Cytochrome c556 from Gammaproteobacteria belongs to the c-type cytochromes, a family of heme proteins best known for electron transfer. Its site for the 68-residue minibinder examined here was a largely helical surface, with aromatic and aliphatic side chains bordered by charged ones.

Target sequence: MHHLSRSGLSLLLVFLLGWLPIQAQAEMSARDVDLRIDTFDEIDRLFKALRFKVVNQRSTDRQGAMVYSSELVRLGYRLPDLFDHPSPREMFPQSRARPEIWNRKDRYDFLMDEFLDNLEKIHEDLSAGRMSQAGQLIDRTAQGCRRCHNTFRYR

Starting binder sequence: LTQEEINAQYQKFNDEFKVKINAIISEAQAKLAASGGGAEAAAILEEMLEKLDKSLREGEAKIKDEDI

In silico complex, binder last:
């Protein structure tokens, strides 16, 4: 009686195989949260560098400003997918995200789309040489970031 | 940090990155001039973008400032 029957071995393999997909899904969700945090950190620093160049310094370095704004557009468009799954601080303590992101998803998506549209328009204004107009939009965009964060991000 | 110290960090970042942009773009332009076009030119441009991105992240890591 000291060997596993074929039925017992088959049940063990099915149990083990069924466990693997659950583990992979959890790992991907945690990776999304880490990537989201890193992406926001990059956007924050790069946006501040752009704002300092265009608004504070009133720099004539349009090429440098356009590199910043181009990268901001690219990074910004990575964000929507990183909010596909409910992943607030209550589930991932490293996150500052509030559950309201997913409970009020239509509102969150509207503000995200507005942010992305503003990034594109900033890049367009810089590309056209409209430096003063770009600066005004940069300032309005910064105010929008704070409003969104007050609703959707913990302190 | 005072606002003056924050401003100094972004001033330094912007000044240093302007130099790096010029170097990275000049190198890519030289390689493009020597290339036969097509896939080789696409690879050169991708490498340029990767170098710009790496330089941005390295410079950003030196900035000590709060979130927006």
């Amino acid at each position: 009686m000291h060997h596993l029957s074929r039925s017992g071995l088959s049940l063990l393999l099915v149990f083990l195989l069924g466990w693997l997909p659950i583990q992979a899904q959890a790992e991907m969700s945690a990776r999304d949260v880490d990537l989201r945090i890193d992406t926001f950190d990059e956007i924050d620093r790069l946006f501040k560098a752009l704002r300092f160049k265009v608004v504070n310094q009133r720099s004539t370095d349009r090429q440098g400003a356009m590199v910043y704004s181009s990268e901001l557009v690219r990074l910004g468009y990575r964000l929507p997918d990183l909010f596909d799954h409910p992943s607030p601080r209550e589930m991932f303590p490293q996150s500052r995200a509030r559950p309201e992101i997913w409970n009020r998803k239509d509102r969150y998506d509207f503000l995200m789309d507005e942010f992305l549209d503003n990034l594109e328009k900033i890049h367009e204004d810089l590309s056209a040489g409209r430096m003063s107009q770009a600066g005004q939009l940069i300032d309005r965009t910064a105010q929008g970031c704070r409003r969104c964060h007050n609703t959707f991000r913990y302190r | 940090l005072t606002q003056e110290e924050i401003n100094a960090q972004y001033q330094k970042f912007n000044d240093e990155f302007k130099v790096k942009i010029n170097a990275i773009i000049s190198e890519a332009q030289a390689k493009l001039a020597a290339s036969g076009g097509g896939a080789e030119a696409a690879a050169i441009l991708e490498e340029m973008l990767e170098k710009l991105d790496k330089s941005l992240r390295e410079g950003e890591a030196k900035i000590k400032d709060e979130d927006i």

The binder's first helix lay along target A49, F52, V67 and Y68, its second passed target E42, R45, L46 and E71, and its tail reached target D44 and K48. All structures and effects on binding were computed, not measured, and may be mistaken. Each candidate was compared with the parent sequence, the best design up to that point, and its mutations were kept only if it did better.

The first candidate carried F17W, at a first-helix phenylalanine that rested against target V67 and Y68. Predicted affinity fell sharply. No reliable binding pose emerged, perhaps because the larger indole could not fit where the phenyl ring had sat.

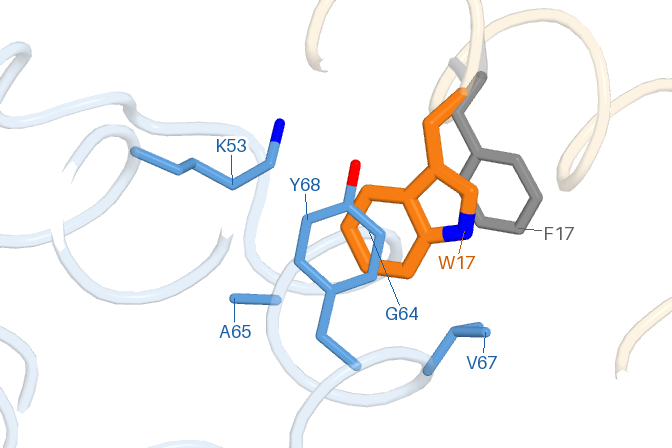
F17W overlaid on the parent pose, with the old side chain in gray, the new one in orange and target residues, including V67 and Y68, in blue. Each close-up shows one of several predicted models, with close polar atoms joined by dashes; the text goes by what most predictions agree on, which may be fewer bonds.

In N14R/I21L, the original asparagine hydrogen-bonded to target Q57, Y68 and the A49 backbone and touched target K53, while the isoleucine met target V67. The pair was expected to hurt badly, and the binder could not be placed with confidence. Arginine was probably too long to reproduce those hydrogen bonds, although I21L may have contributed.

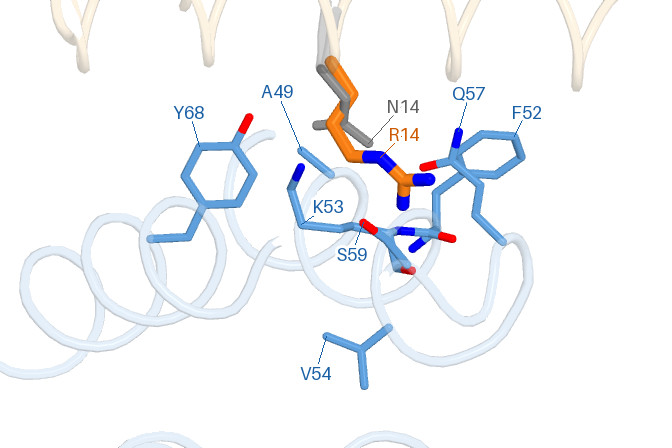
N14R on the parent pose, near target A49, K53, Q57 and Y68.

N7I/N14F changed the same asparagine together with binder N7, which lay against target F52. This candidate greatly underperformed in silico and had no dependable pose. A phenyl ring cannot replace an amide's hydrogen bonds, making position 14 a plausible cause, though it was not isolated.

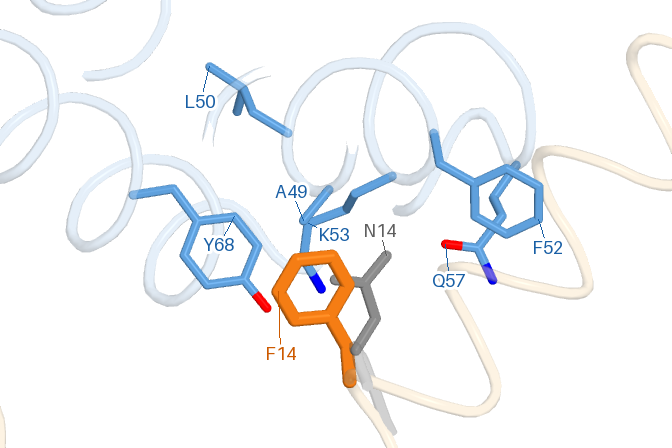
N14F on the parent pose, near target A49, F52, Q57 and Y68.

D53W/D67Q replaced two binder aspartates: D53 sat near target E71, and D67 lay near target D41 and D44 while forming a salt bridge with target R96. The combination was predicted to be harmful. The tryptophan only grazed target E71 and the glutamine target R45. Binder K64 gained contact with that arginine, but the tail lost its salt bridge, hydrogen bond and packing with target K48, which may have outweighed any relief of repulsion.

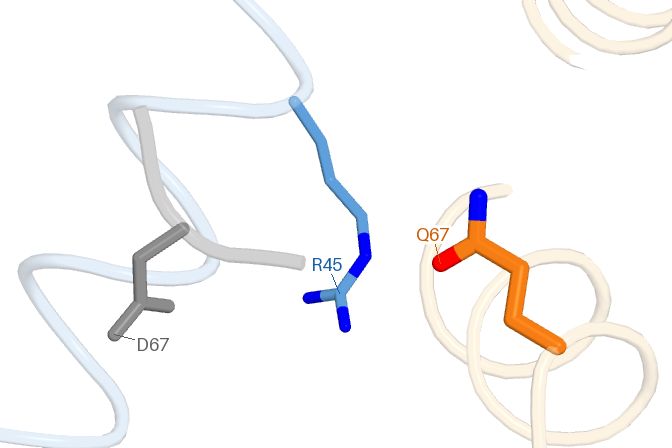
D67Q beside target R45, with the parent binder overlaid on the new pose.

Y10M/F13M exchanged two first-helix rings, the tyrosine lying across target K48, A49 and F52 and the phenylalanine against target A49 and Y68. Predicted affinity dropped steeply, and no convincing complex formed in the model. Flexible methionines probably could not supply the same broad, flat surfaces, though either mutation might have dominated.

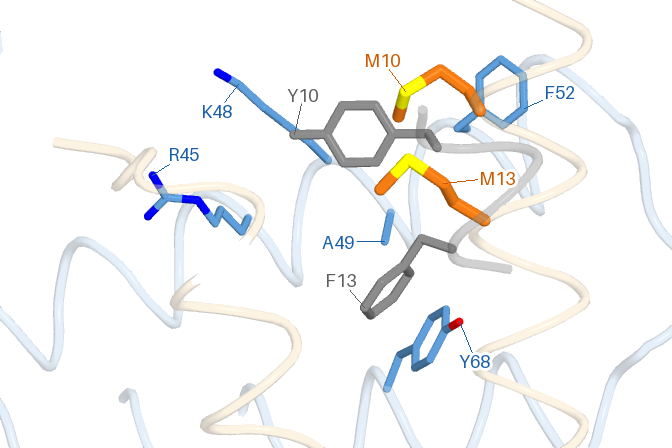
Y10M/F13M on the parent pose, near target K48, A49, F52 and Y68.

E60S altered a second-helix glutamate that touched target E42 and R45, with a backbone hydrogen bond to the latter. It strongly outperformed in silico and became the parent sequence. Serine kept both interactions with target R45 while withdrawing a negative charge from beside target E42, the likely source of the gain. Elsewhere, binder N22 acquired a hydrogen bond to target Q63.

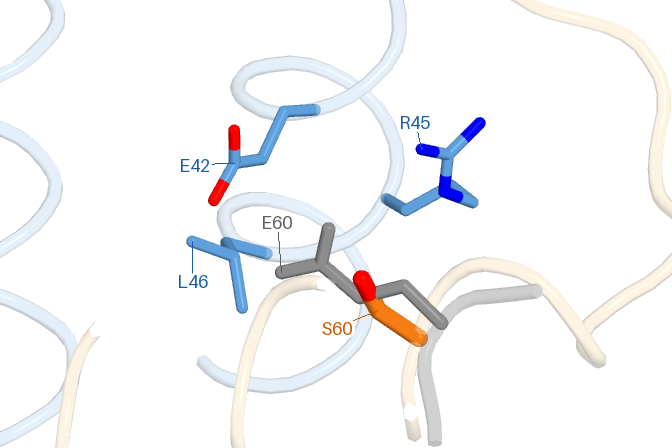
E60S with target E42, R45 and L46.

N14M changed only the binder asparagine that linked target A49, Q57 and Y68. It was predicted to be very harmful and left the pose uncertain. This showed that a mutation at position 14 alone could account for such a loss. Like arginine and phenylalanine, methionine presumably could not match a short amide that both donates and accepts hydrogen bonds.

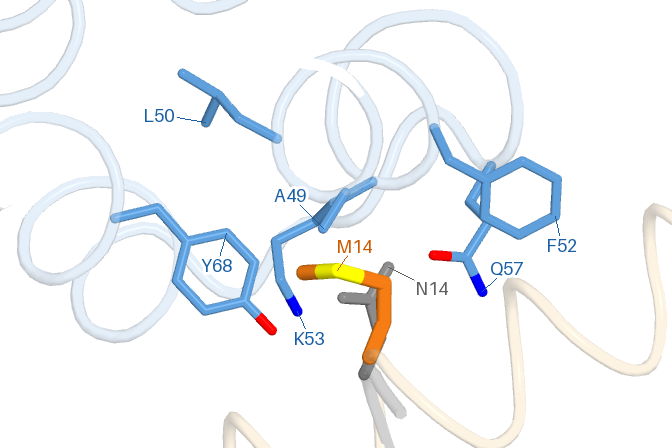
N14M on the parent pose, near target A49, K53, Q57 and Y68.

The next candidate was D53S/D67P. Binder D53 now lay near target E42 and E71, while binder D67 sat by target D41 and D44 and formed salt bridges with target R96 and R153. Predicted affinity rose, and both mutations were carried forward. Serine hydrogen-bonded to target E71 and R74, whereas proline only brushed target D44, K48 and R153. Trading repulsion for hydrogen bonds may have helped, as may a stiffer, less acidic tail, but the contributions could not be separated.

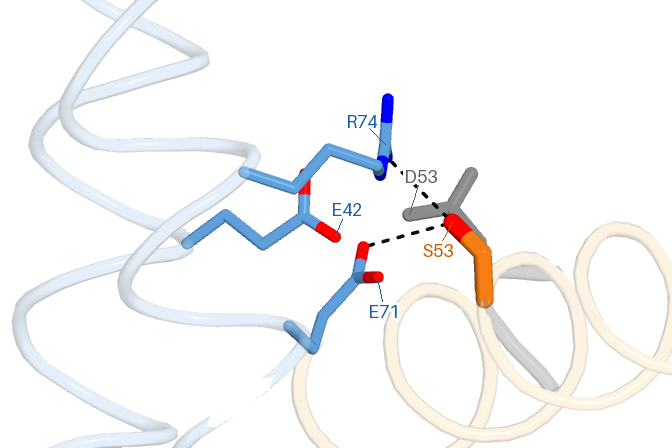
D53S with target E42, E71 and R74.

A41N/A61E involved two second-helix alanines, the first without lasting target contact and the second just reaching target R45. The pair was predicted to be harmless but offered no gain, so the parent sequence stood. The new side chains engaged the target no more than the old ones, which probably explained the indifference.

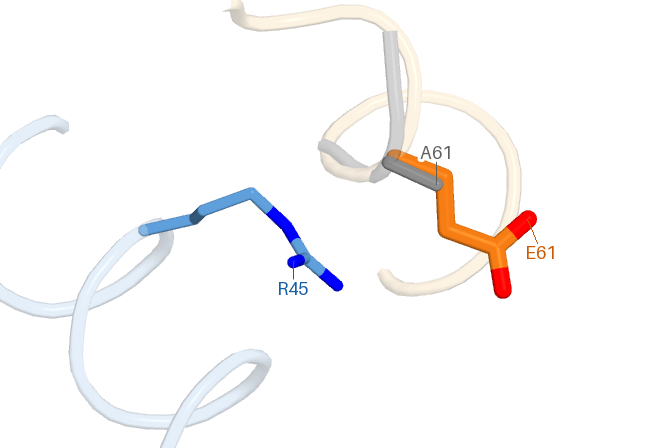
A61E beside target R45.

R57K exchanged one positive residue for another where the binder met target E42. The mutation was expected to help and joined the parent sequence. Lysine still lay against that glutamate, and binder N14 lost its packing with target Y68, so the contacts did not explain the improvement.

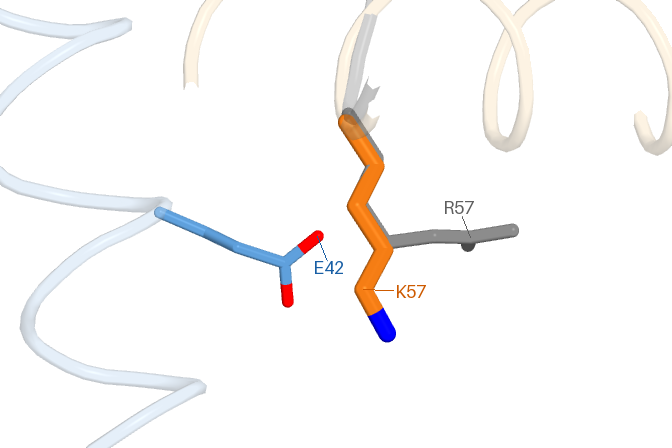
R57K beside target E42.

K18R made the opposite exchange at a first-helix lysine resting on target D61. It underperformed in silico. Arginine formed a salt bridge with target D61 and a hydrogen bond to target Q63, but binder N22 lost its own bond to that glutamine, and packing shifted along the helix. The new interactions may have come at their neighbors' expense.

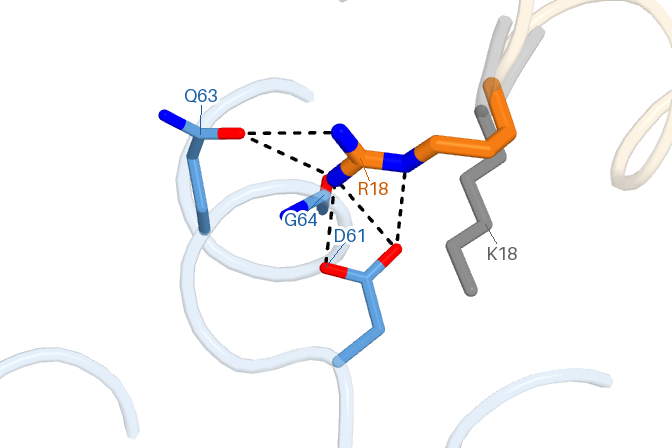
K18R with target D61, Q63 and G64.

K18F/S60D replaced that lysine beside target D61 and the serine touching target R45. Predicted affinity fell a long way, with no trustworthy pose. Aspartate probably restored the repulsion from target E42 suspected for glutamate at this position, although the phenylalanine could also have been costly beside an acidic residue.

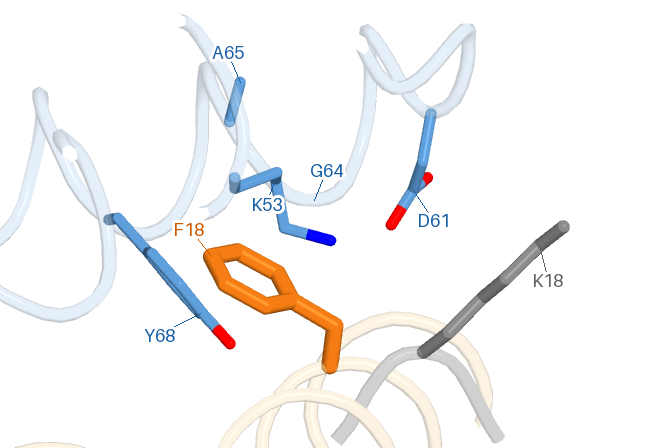
K18F on the parent pose, near target K53, D61 and Y68.

N7D put a charge on the binder position adjoining target F52. Predicted affinity was essentially unchanged, and the mutation was not kept. Aspartate maintained the contact, suggesting that its similarity in shape to asparagine was sufficient.

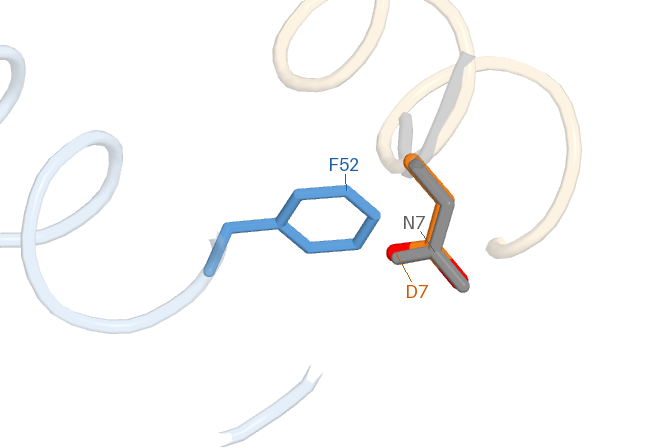
N7D beside target F52.

N7S placed serine at the same position against target F52. This mutation was expected to hurt. The contact persisted, so the cause was unclear, though serine may have covered less of the ring than asparagine or aspartate.

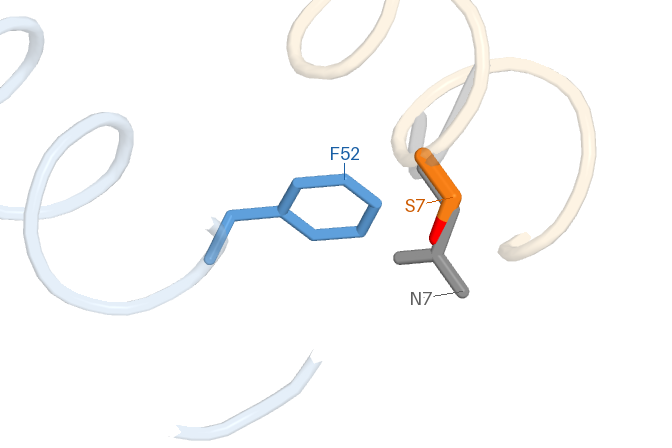
N7S beside target F52.

N22I/I25V changed two binder residues that met target Q63, the asparagine through a hydrogen bond and the isoleucine through packing. The candidate underperformed in silico. Neither replacement held a steady contact, and binder N14 lost its hydrogen bond to target Q57. Releasing this end of the first helix may have disturbed its seating farther along.

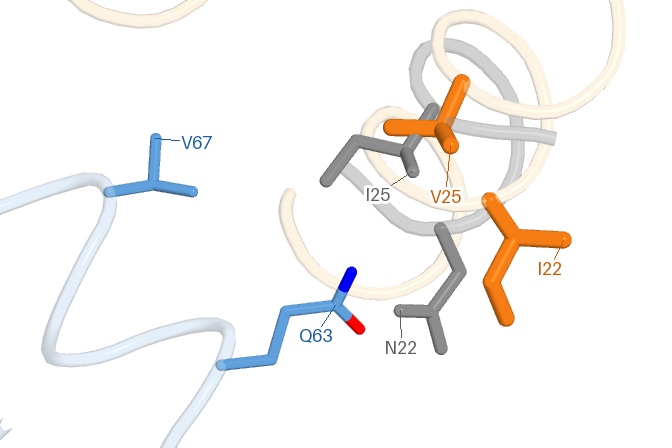
N22I/I25V with target Q63 and V67.

N7E/L56K combined a mutation next to target F52 with one at the second-helix leucine nestled among target L46, Y68 and E71. It was predicted to be highly harmful, and the binder found no well-defined position. Burying a charge in a largely nonpolar contact was the likely problem, although the longer glutamate at position 7 was never tested alone.

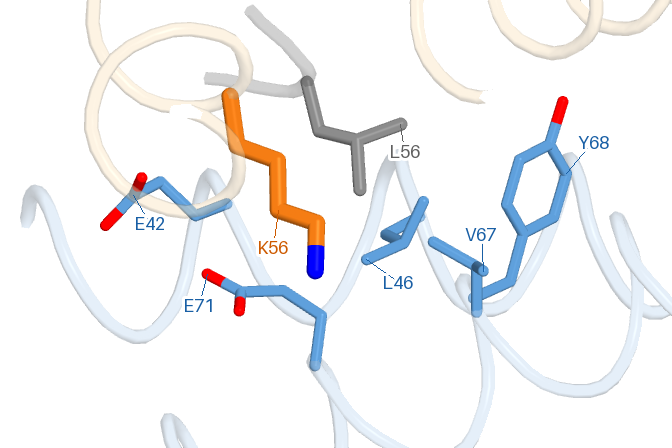
L56K on the parent pose, near target L46, V67, Y68 and E71.

I25A shortened the binder isoleucine that leaned on target Q63. Predicted affinity fell. Alanine made no lasting contact, and the hydrogen bonds from binder N22 to target Q63 and from binder N14 to target Q57 disappeared. Together with the valine-containing candidate, this suggested that bulk at position 25 supported neighboring interactions.

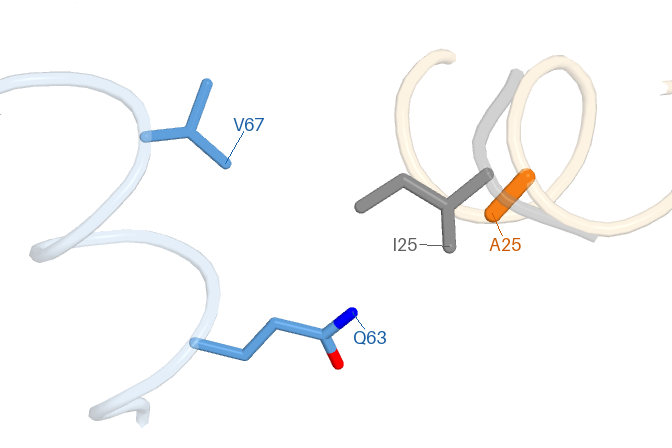
I25A with target Q63 and V67.

F13H substituted histidine for the binder ring lying against target A49 and Y68. It underperformed by a wide margin in silico. Histidine hydrogen-bonded to target Y68, but binder I21 lost contact with that tyrosine and binder N22 with target Q63. The polar bond apparently could not repay the loss of a larger hydrophobic face.

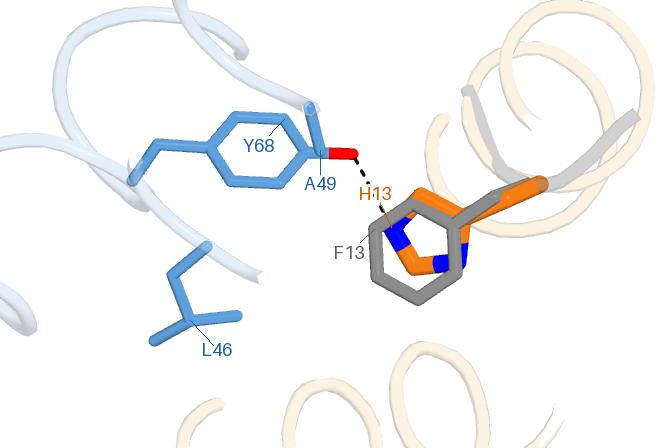
F13H with target L46, A49 and Y68.

Y10S/L56K replaced the tyrosine spanning target K48, A49 and F52 and the leucine against target L46, Y68 and E71. The pair was expected to hurt severely, and no credible pose was found. Both helices probably lost nonpolar packing. Each position had been changed only in combination, so their separate costs remained unknown.

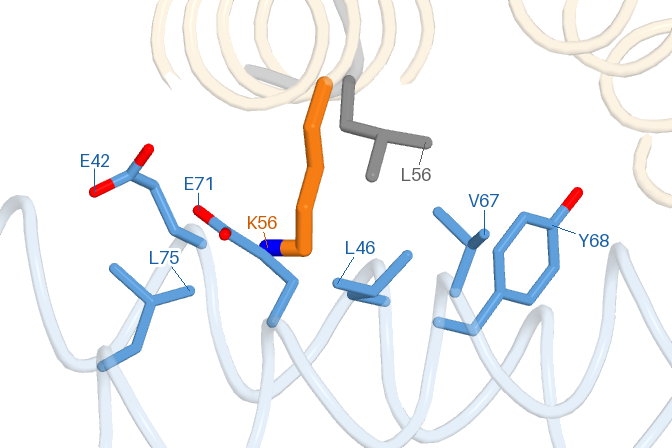
L56K on the parent pose, near target L46, Y68, E71 and L75.

The best design carried D53S/R57K/E60S/D67P. It far outperformed the starting binder in silico, and its interface was predicted with confidence.

Final binder sequence: LTQEEINAQYQKFNDEFKVKINAIISEAQAKLAASGGGAEAAAILEEMLEKLSKSLKEGSAKIKDEPI

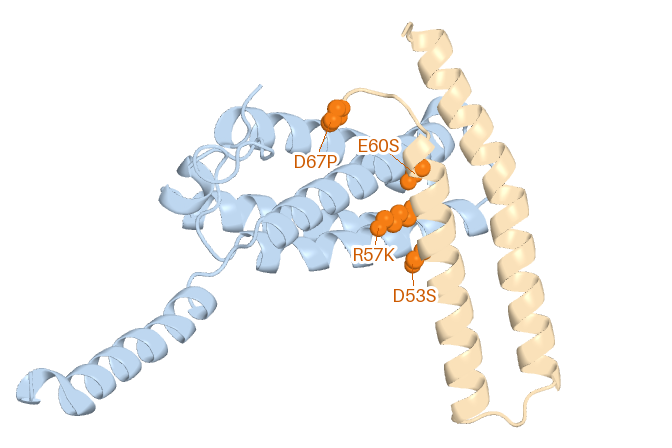
The final complex, with the target in pale blue, the binder in pale orange and the side chains of D53S/R57K/E60S/D67P as orange spheres.

The predictions favored a binder whose Y10, F13, F17, I21 and L56 covered the nonpolar surface formed by target L46, A49, F52, V67 and Y68, with binder N14 supplying hydrogen bonds in their midst. Single mutations gave the clearest support to phenylalanine at binder positions 13 and 17, asparagine at 14 and isoleucine at 25. Lysine was preferred over arginine at 18 and 57, while position 7 accepted asparagine or aspartate.

Opposite target E42 and E71, the predictions favored small, neutral, polar side chains: serine at binder position 60 and, in company with proline at 67, serine at 53. They argued against acids facing that patch, a bulkier ring at 17, a polar ring at 13, larger residues at 14 and shorter ones at 7 or 25, and probably also against a charge at 56 or loosening the tail from target K48. An added hydrogen bond or salt bridge was no guarantee of higher predicted affinity when the surrounding contacts suffered.